Client: The target is a DUF669 domain-containing protein from Rubinisphaera brasiliensis, possibly a single domain of it: MASLSFLDNFDAREVPESNFEPIPAGSYKAMAAKSEMKTSQAGAQYLSMQFKILDGEHKGRLIFNNFNLRHSKPDVAQMAKAEFASLCRACSVFNPRDTAELHNKPIMLKVGLQKRKDTGELQNTVKGYSPLGSASSAQSAPVESSSEPAPWE

The starting design is an 85-residue minibinder: SEEEYNEYYDADEQFYDKYAEQFMEGLQAYRRTGNLEALERLFYRMGLIPPDEPMSLPAIIRWIRNFFRDPPDYQYILDFLDELQ

Here is the predicted structure of the unmutated complex.
Amino acid sequence: MASLSFLDNFDAREVPESNFEPIPAGSYKAMAAKSEMKTSQAGAQYLSMQFKILDGEHKGRLIFNNFNLRHSKPDVAQMAKAEFASLCRACSVFNPRDTAELHNKPIMLKVGLQKRKDTGELQNTVKGYSPLGSASSAQSAPVESSSEPAPWE
Amino acid sequence: SEEEYNEYYDADEQFYDKYAEQFMEGLQAYRRTGNLEALERLFYRMGLIPPDEPMSLPAIIRWIRNFFRDPPDYQYILDFLDELQ
Repeated sequence: MASLSFLDNFDAREVPESNFEPIPAGSYKAMAAKSEMKTSQAGAQYLSMQFKILDGEHKGRLIFNNFNLRHSKPDVAQMAKAEFASLCRACSVFNPRDTAELHNKPIMLKVGLQKRKDTGELQNTVKGYSPLGSASSAQSAPVESSSEPAPWE
Repeated sequence: SEEEYNEYYDADEQFYDKYAEQFMEGLQAYRRTGNLEALERLFYRMGLIPPDEPMSLPAIIRWIRNFFRDPPDYQYILDFLDELQ
């Protein structure tokens, strides 16, 4: 059968999960694992950062965030710098000379969901960074106990 | 691969969409409460104002309107700003 021929050089352990289903929104223990300056389809350069989930049900999943540090609009570049500084503070690396200095530093990564405009599919986003330990109970706080009717009514 | 999937994602669109959500939440909080604190914290967190610098509602609206003027698909924000004035 033809299926056997393409199995000759196939190794399922080396093939990442083919589904790109996002992980649930929440806070996760993670680390920056890879960073790279990339060029957008419009030709602008940005910092791409890959975060790896370190424990729990979703261990090994990759979450990406982009930092538009070289954006031509000053306000965009400033906002990107503020977000990048938040990552640096979470890693306790305050004067990095190279993004590799941020790699392999366990942090708490706040993960969300947002719809991609090009595909219409949900994708994970990064909503924030904090030092490990400062957010020790990432999802255990049932703040929806405040679903008690907000005192605002 | 996940890396190849992300290569097609537009970094500018991701950026604008992320902050559009936050600005809308801040604007809605202002509409509900009359209080600018959520918007001021957002501007401070983004590095757009110093920590002790107040912003008036007209200045906030002008900034947000200018920020979303050029990218497509954010007319709903501009319309919301018009409702606040």

Where does it sit?

Consultant: Its first helix lies against the target's F20, F64 and R116. Its second runs past the target's Y46, N66 and K117 and, together with its third and fourth, meets a target helix carrying D75, V76, M79 and E83. All structures and effects here come from computation, not from experiment.

Client: Take A11V+M46N. In the binder's second helix, A11 touches the target's Y46 and N66 and makes a backbone hydrogen bond to N68. M46, in the third, rests on the target's M79.

Consultant: This variant outperforms the start in silico and becomes the best design so far, so both substitutions carry forward. V11 packs on the target's Y46, without the N68 bond, and N46 still meets M79. Valine may fit the aromatic ring better, but either substitution could be responsible.

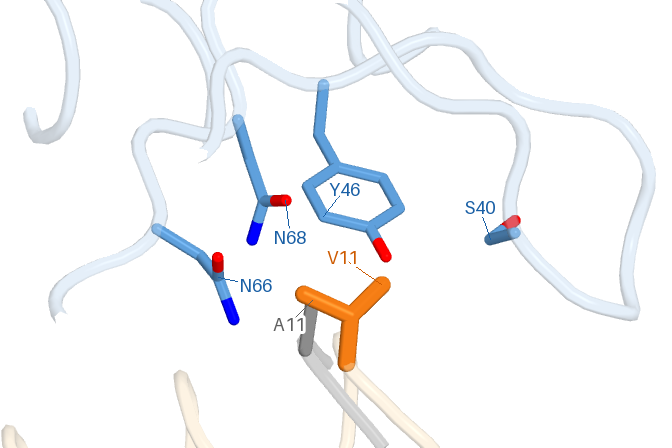
A11V near the target's S40, Y46, N66 and N68, with the old side chain gray, the new one orange and target residues blue. In every panel, a dashed line is a polar contact in that particular model; the text follows the consensus of the predictions, so the two can differ.

Client: What about D12H+Y19F+E21H, all in the second helix? D12 hydrogen-bonds to the target's H71, Y19 lies on M79, and E21 grazes L113, Q114 and K127.

Consultant: Predicted binding is far weaker. F19 keeps the contact with the target's M79, but H12 only brushes H71 and H21 only brushes Q114. The binder's Y5 and N6 also lose hydrogen bonds, so the cost may be spread across the interface.

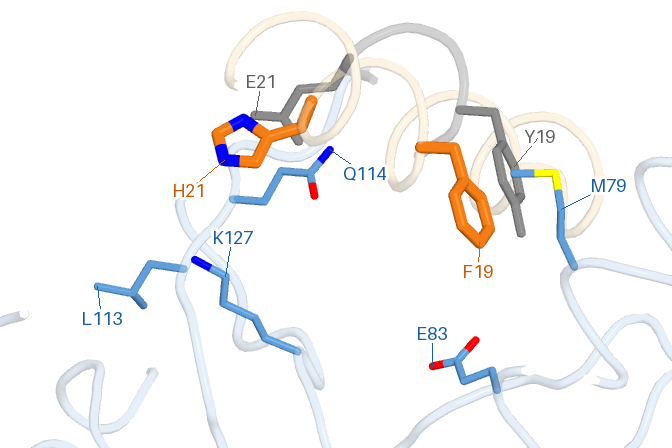
Y19F and E21H with the target's M79, E83, L113, Q114 and K127.

Client: And E13F+E21D? The binder's E13 packs against the target's K117, while E21 makes only those glancing contacts.

Consultant: It comes out behind in the prediction. D21 gains a hydrogen bond to the target's Q114, but F13 finds no lasting partner. An acid probably suits the neighboring lysine better than a phenyl ring does.

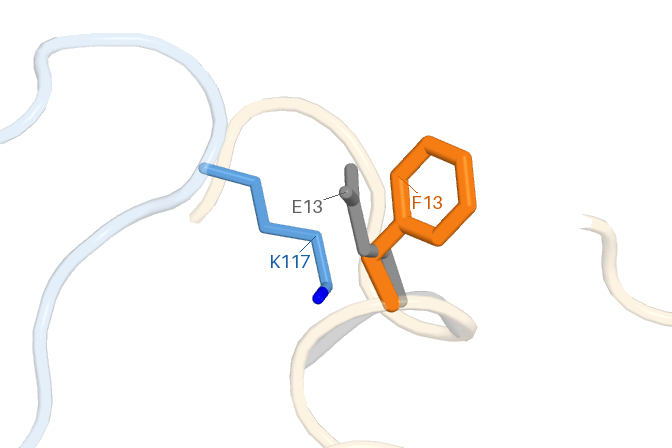
E13F beside the target's K117.

Client: S1T+E2D+E7R alters the binder's N-terminus. S1 skims the target's F20, E2 packs on F20 and L62 and forms a salt bridge with R61, and E7 skims R116.

Consultant: The variant underperforms in silico. T1 and R7 make no stable contact, and D2 moves to the target's F64. Aspartate may be too short to span what glutamate covers.

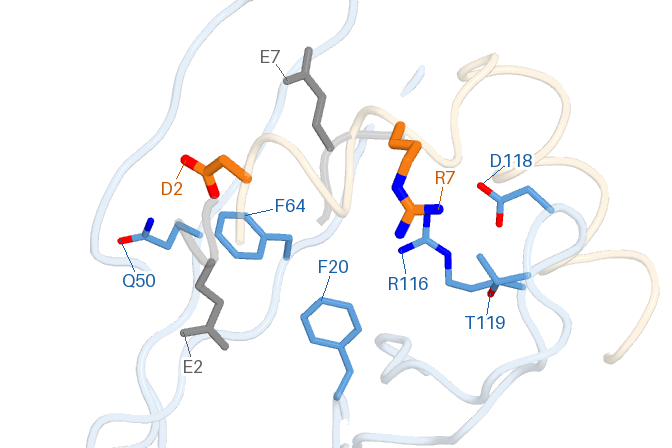
E2D and E7R with the target's F20, Q50, F64, R116, D118 and T119, the old binder overlaid on the new pose.

Client: How does E13F+D73Y fare? E13 rests on the target's K117, which the binder's loop residue D73 touches only lightly.

Consultant: It is expected to be a weaker binder. Y73 packs on the target's K117, but F13 again has no partner, and the binder's E2 and Y16 lose polar contacts. E13F, shared with an earlier setback, is a plausible cause.

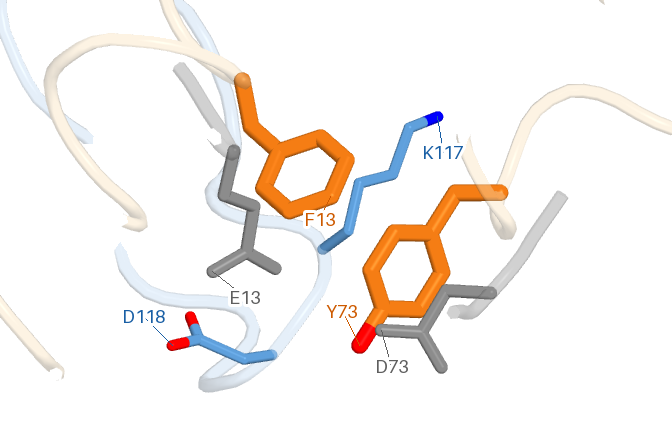
D73Y and E13F near the target's K117 and D118.

Client: Consider E2V+E21W+F23M. E2 holds the target's F20, L62 and R61, E21 lies at the fringe near Q114, and F23, in the second helix, packs on M79.

Consultant: Predicted binding is weaker. V2 meets the target's N19 and F20 and W21 leans on Q114, but M23 loses hold of M79. The added packing apparently does not repay the lost salt bridge and aromatic contact.

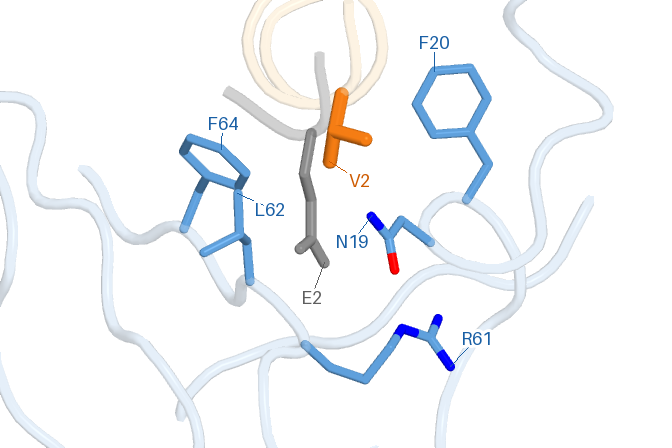
E2V among the target's N19, F20, R61, L62 and F64.

Client: What happens with V11A+E21D? V11 sits against the target's Y46, and E21 is just within reach of Q114.

Consultant: This one comes out behind in the prediction. A11 still touches the target's Y46 and regains the backbone bond to N68, while D21 hardly meets Q114. That fits a preference for valine's extra bulk, although E21D could be the cause.

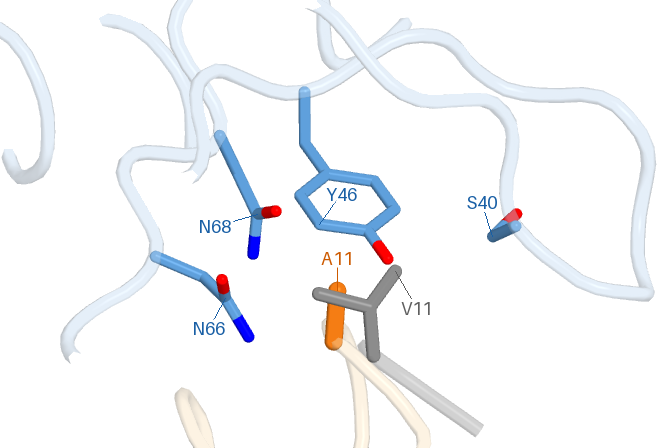
V11A with the target's S40, Y46, N66 and N68.

Client: Y16F+D73N removes a hydroxyl and a charge. Y16, in the second helix, hydrogen-bonds to the target's K73, and the binder's D73 grazes K117.

Consultant: Predicted binding is about the same, so neither is kept. F16 brushes the target's V76, and N73 stays at the edge of K117. The lost hydrogen bond seems dispensable, perhaps because water readily replaces it.

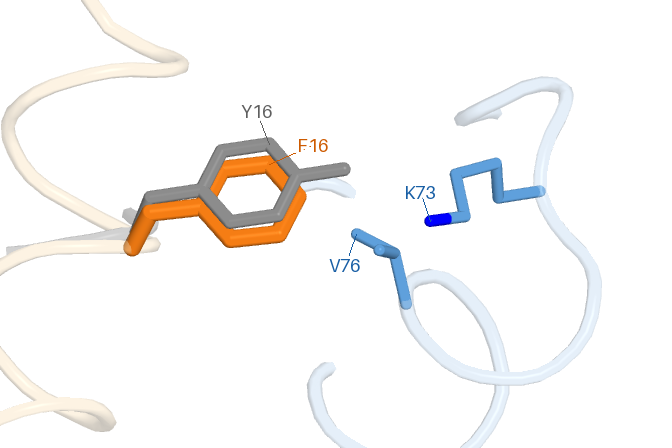
Y16F near the target's K73 and V76.

Client: And E3L+V11I+K18D? In the first helix, E3 pairs with the target's K34 and packs on F64, though close to the like-charged E36. In the second, V11 touches the target's Y46, and K18 hydrogen-bonds to N65 and pairs with E83.

Consultant: It underperforms in silico. I11 reaches the target's S40, Y46 and N66, but L3 merely skims K38 and D18 skims Q114. Losing both salt bridges probably outweighs the broader packing.

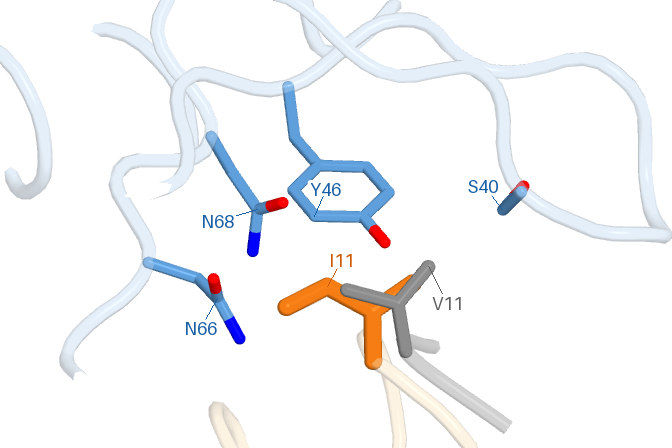
V11I with the target's S40, Y46, N66 and N68.

Client: What of E3I+E13K+E21R? These glutamates face the target's K34 and F64, its K117, and its Q114 and K127, respectively.

Consultant: The result is expected to be a weaker binder. R21 packs on the target's Q114, but I3 and K13 have no lasting contacts, and the binder's E2 loses its partners too. Added positive charge likely suits this lysine-rich surface poorly.

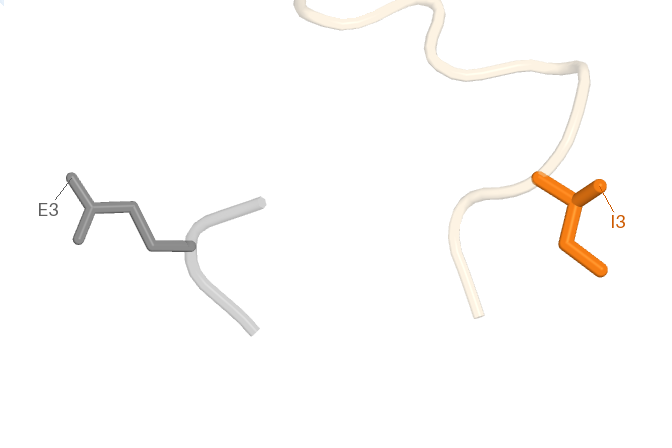
E3I, with the old binder overlaid on the new pose and no target residue near enough to draw.

Client: Take E7R+R31K+Y74K. E7 grazes the target's R116, R31 in the second helix has no regular partner, and the loop residue Y74 hydrogen-bonds to the target's K117.

Consultant: It finishes roughly level in the prediction and is not adopted. R7 packs on the target's F64 and K38, despite sharing the lysine's charge, while K31 and K74 make no stable contact. The new packing may offset the repulsion and lost bonding.

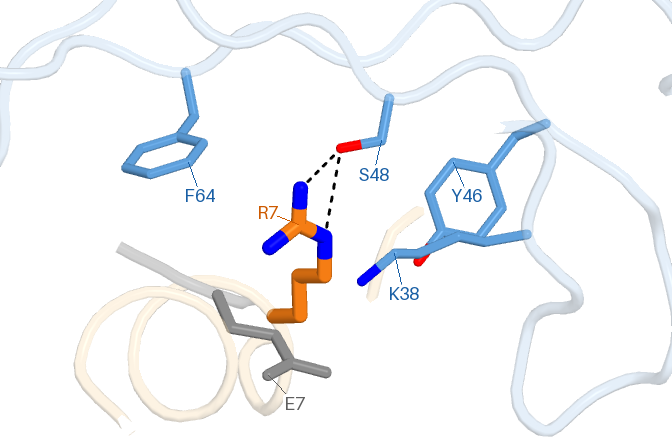
E7R near the target's K38, Y46, S48 and F64.

Client: How about E2D+E3N+F15W? E2 and E3 form salt bridges with the target's R61 and K34, and F15, in the second helix, covers V76 and M79.

Consultant: Predicted binding is weaker. W15 keeps both contacts and adds the target's F67, N68 and A80, but D2 and N3 disengage. The loosened first helix is a likely cause, leaving tryptophan's own effect unclear.

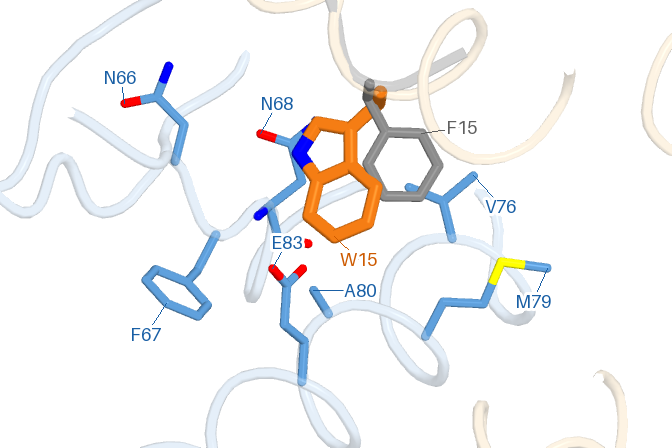
F15W among the target's N66, F67, N68, V76, M79, A80 and E83.

Client: What does Q14Y+K18L+F67E do? Q14 hydrogen-bonds to the target's N66, K18 engages N65 and E83, and the binder's F67, in the fourth helix, packs on V76 and M79.

Consultant: It comes out far behind in the prediction, with no reliable pose from which to read contacts. Removing polar partners while placing a charge against a hydrophobic patch could explain that.

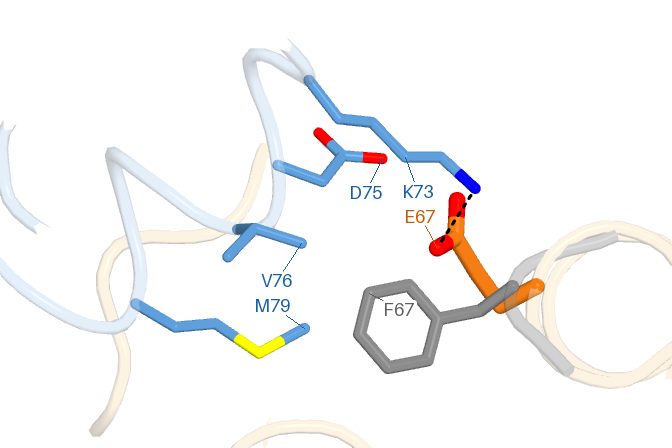
F67E with the target's K73, D75, V76 and M79.

Client: And F15D+F67L? Both binder phenylalanines rest on the target's V76 and M79.

Consultant: This is expected to be a far weaker binder. D15 turns to the target's N68 and hydrogen-bonds there, while L67 retains only M79. A polar contact apparently cannot replace two rings covering that nonpolar surface.

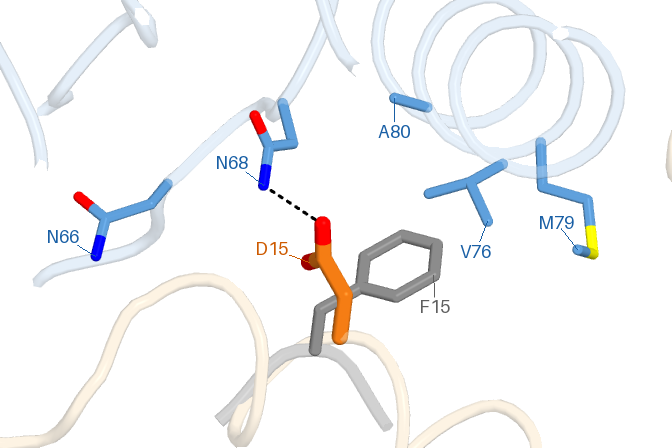
F15D near the target's N66, N68, V76, M79 and A80.

Client: Consider E4A+N35D+D73Y. Neither E4, in the first helix, nor the loop residue N35 has a regular target partner, and D73 just grazes the target's K117.

Consultant: Predicted binding is stronger, and all three carry forward into the new best design so far. A4 and D35 remain out of contact. Y73 packs on the target's K117 and the binder's L48 gains D75, although the binder's E2 and Y74 lose their links to R61 and K117. A ring against lysine's aliphatic stem may help, but D73Y also appears in a setback alongside E13F and is never tested alone.

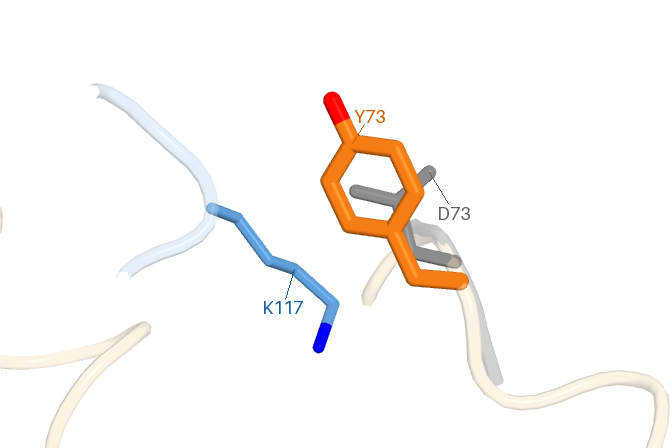
D73Y beside the target's K117.

Client: What about E7R+E13F? In this design E7 packs on the target's K38 and forms a salt bridge with it, while E13 brushes K117.

Consultant: It underperforms by a wide margin in silico. Neither new residue holds a contact, the pose shifts, and the first helix loses packing on the target's F20 and F64. Arginine is tolerated in one earlier variant, so its cost may depend on context, here on breaking the K38 pair. E13F may contribute too.

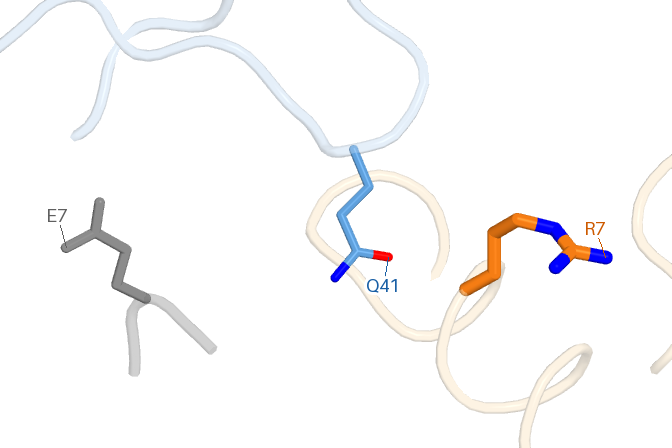
E7R with the target's Q41, the old binder overlaid on the new pose.

Client: And Y5L+Q14K? Y5, in the first helix, packs on the target's F20, R116 and T119 and hydrogen-bonds to T119, E121 and, through a backbone bond, R116. Q14 hydrogen-bonds to the target's N66.

Consultant: It comes out behind in the prediction. L5 only skims the target's R116, K14 skims N66, Q114 and Q123, and the binder's N6 loses its bond to Q123. Leucine lacks tyrosine's reach and hydroxyl, which probably matters, though Q14K also removes a bond.

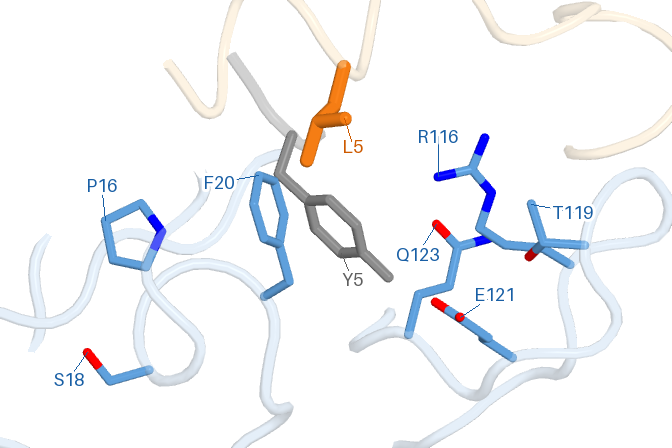
Y5L among the target's P16, S18, F20, R116, T119, E121 and Q123.

Client: Which design is best overall?

Consultant: The one carrying E4A+A11V+N35D+M46N+D73Y. Its predicted binding is far stronger than the start's, and its interface is modelled with confidence: SEEAYNEYYDVDEQFYDKYAEQFMEGLQAYRRTGDLEALERLFYRNGLIPPDEPMSLPAIIRWIRNFFRDPPYYQYILDFLDELQ

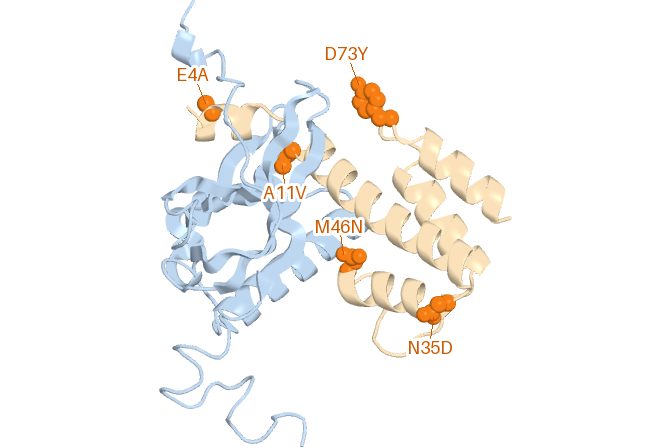
The final complex, with the target pale blue, the binder pale orange and side chains that differ from the start as orange spheres.

Client: So what does this target want from a binder?

Consultant: With the caution that substitutions always come in groups, the predictions favor a hydrophobic cover over the target's V76 and M79. The binder's aromatic F15 and F67 provide it, supported by Y19, F23, L48 and W63.

Around that core, they favor tyrosine at binder position 5 against the target's F20 and R116, valine at 11 against Y46, and possibly tyrosine at 73 against K117. Polar partners complete the fit: the binder's E3 and E7 with the target's K34 and K38, D12 with H71, Q14 with N66, D17 with K117, and K18 with E83. The hydroxyl of the binder's Y16 appears optional.

They disfavor acids at binder positions 15 and 67, phenylalanine at 13, shortening or neutralizing the glutamates at 2 and 3, and giving up salt bridges for extra packing elsewhere.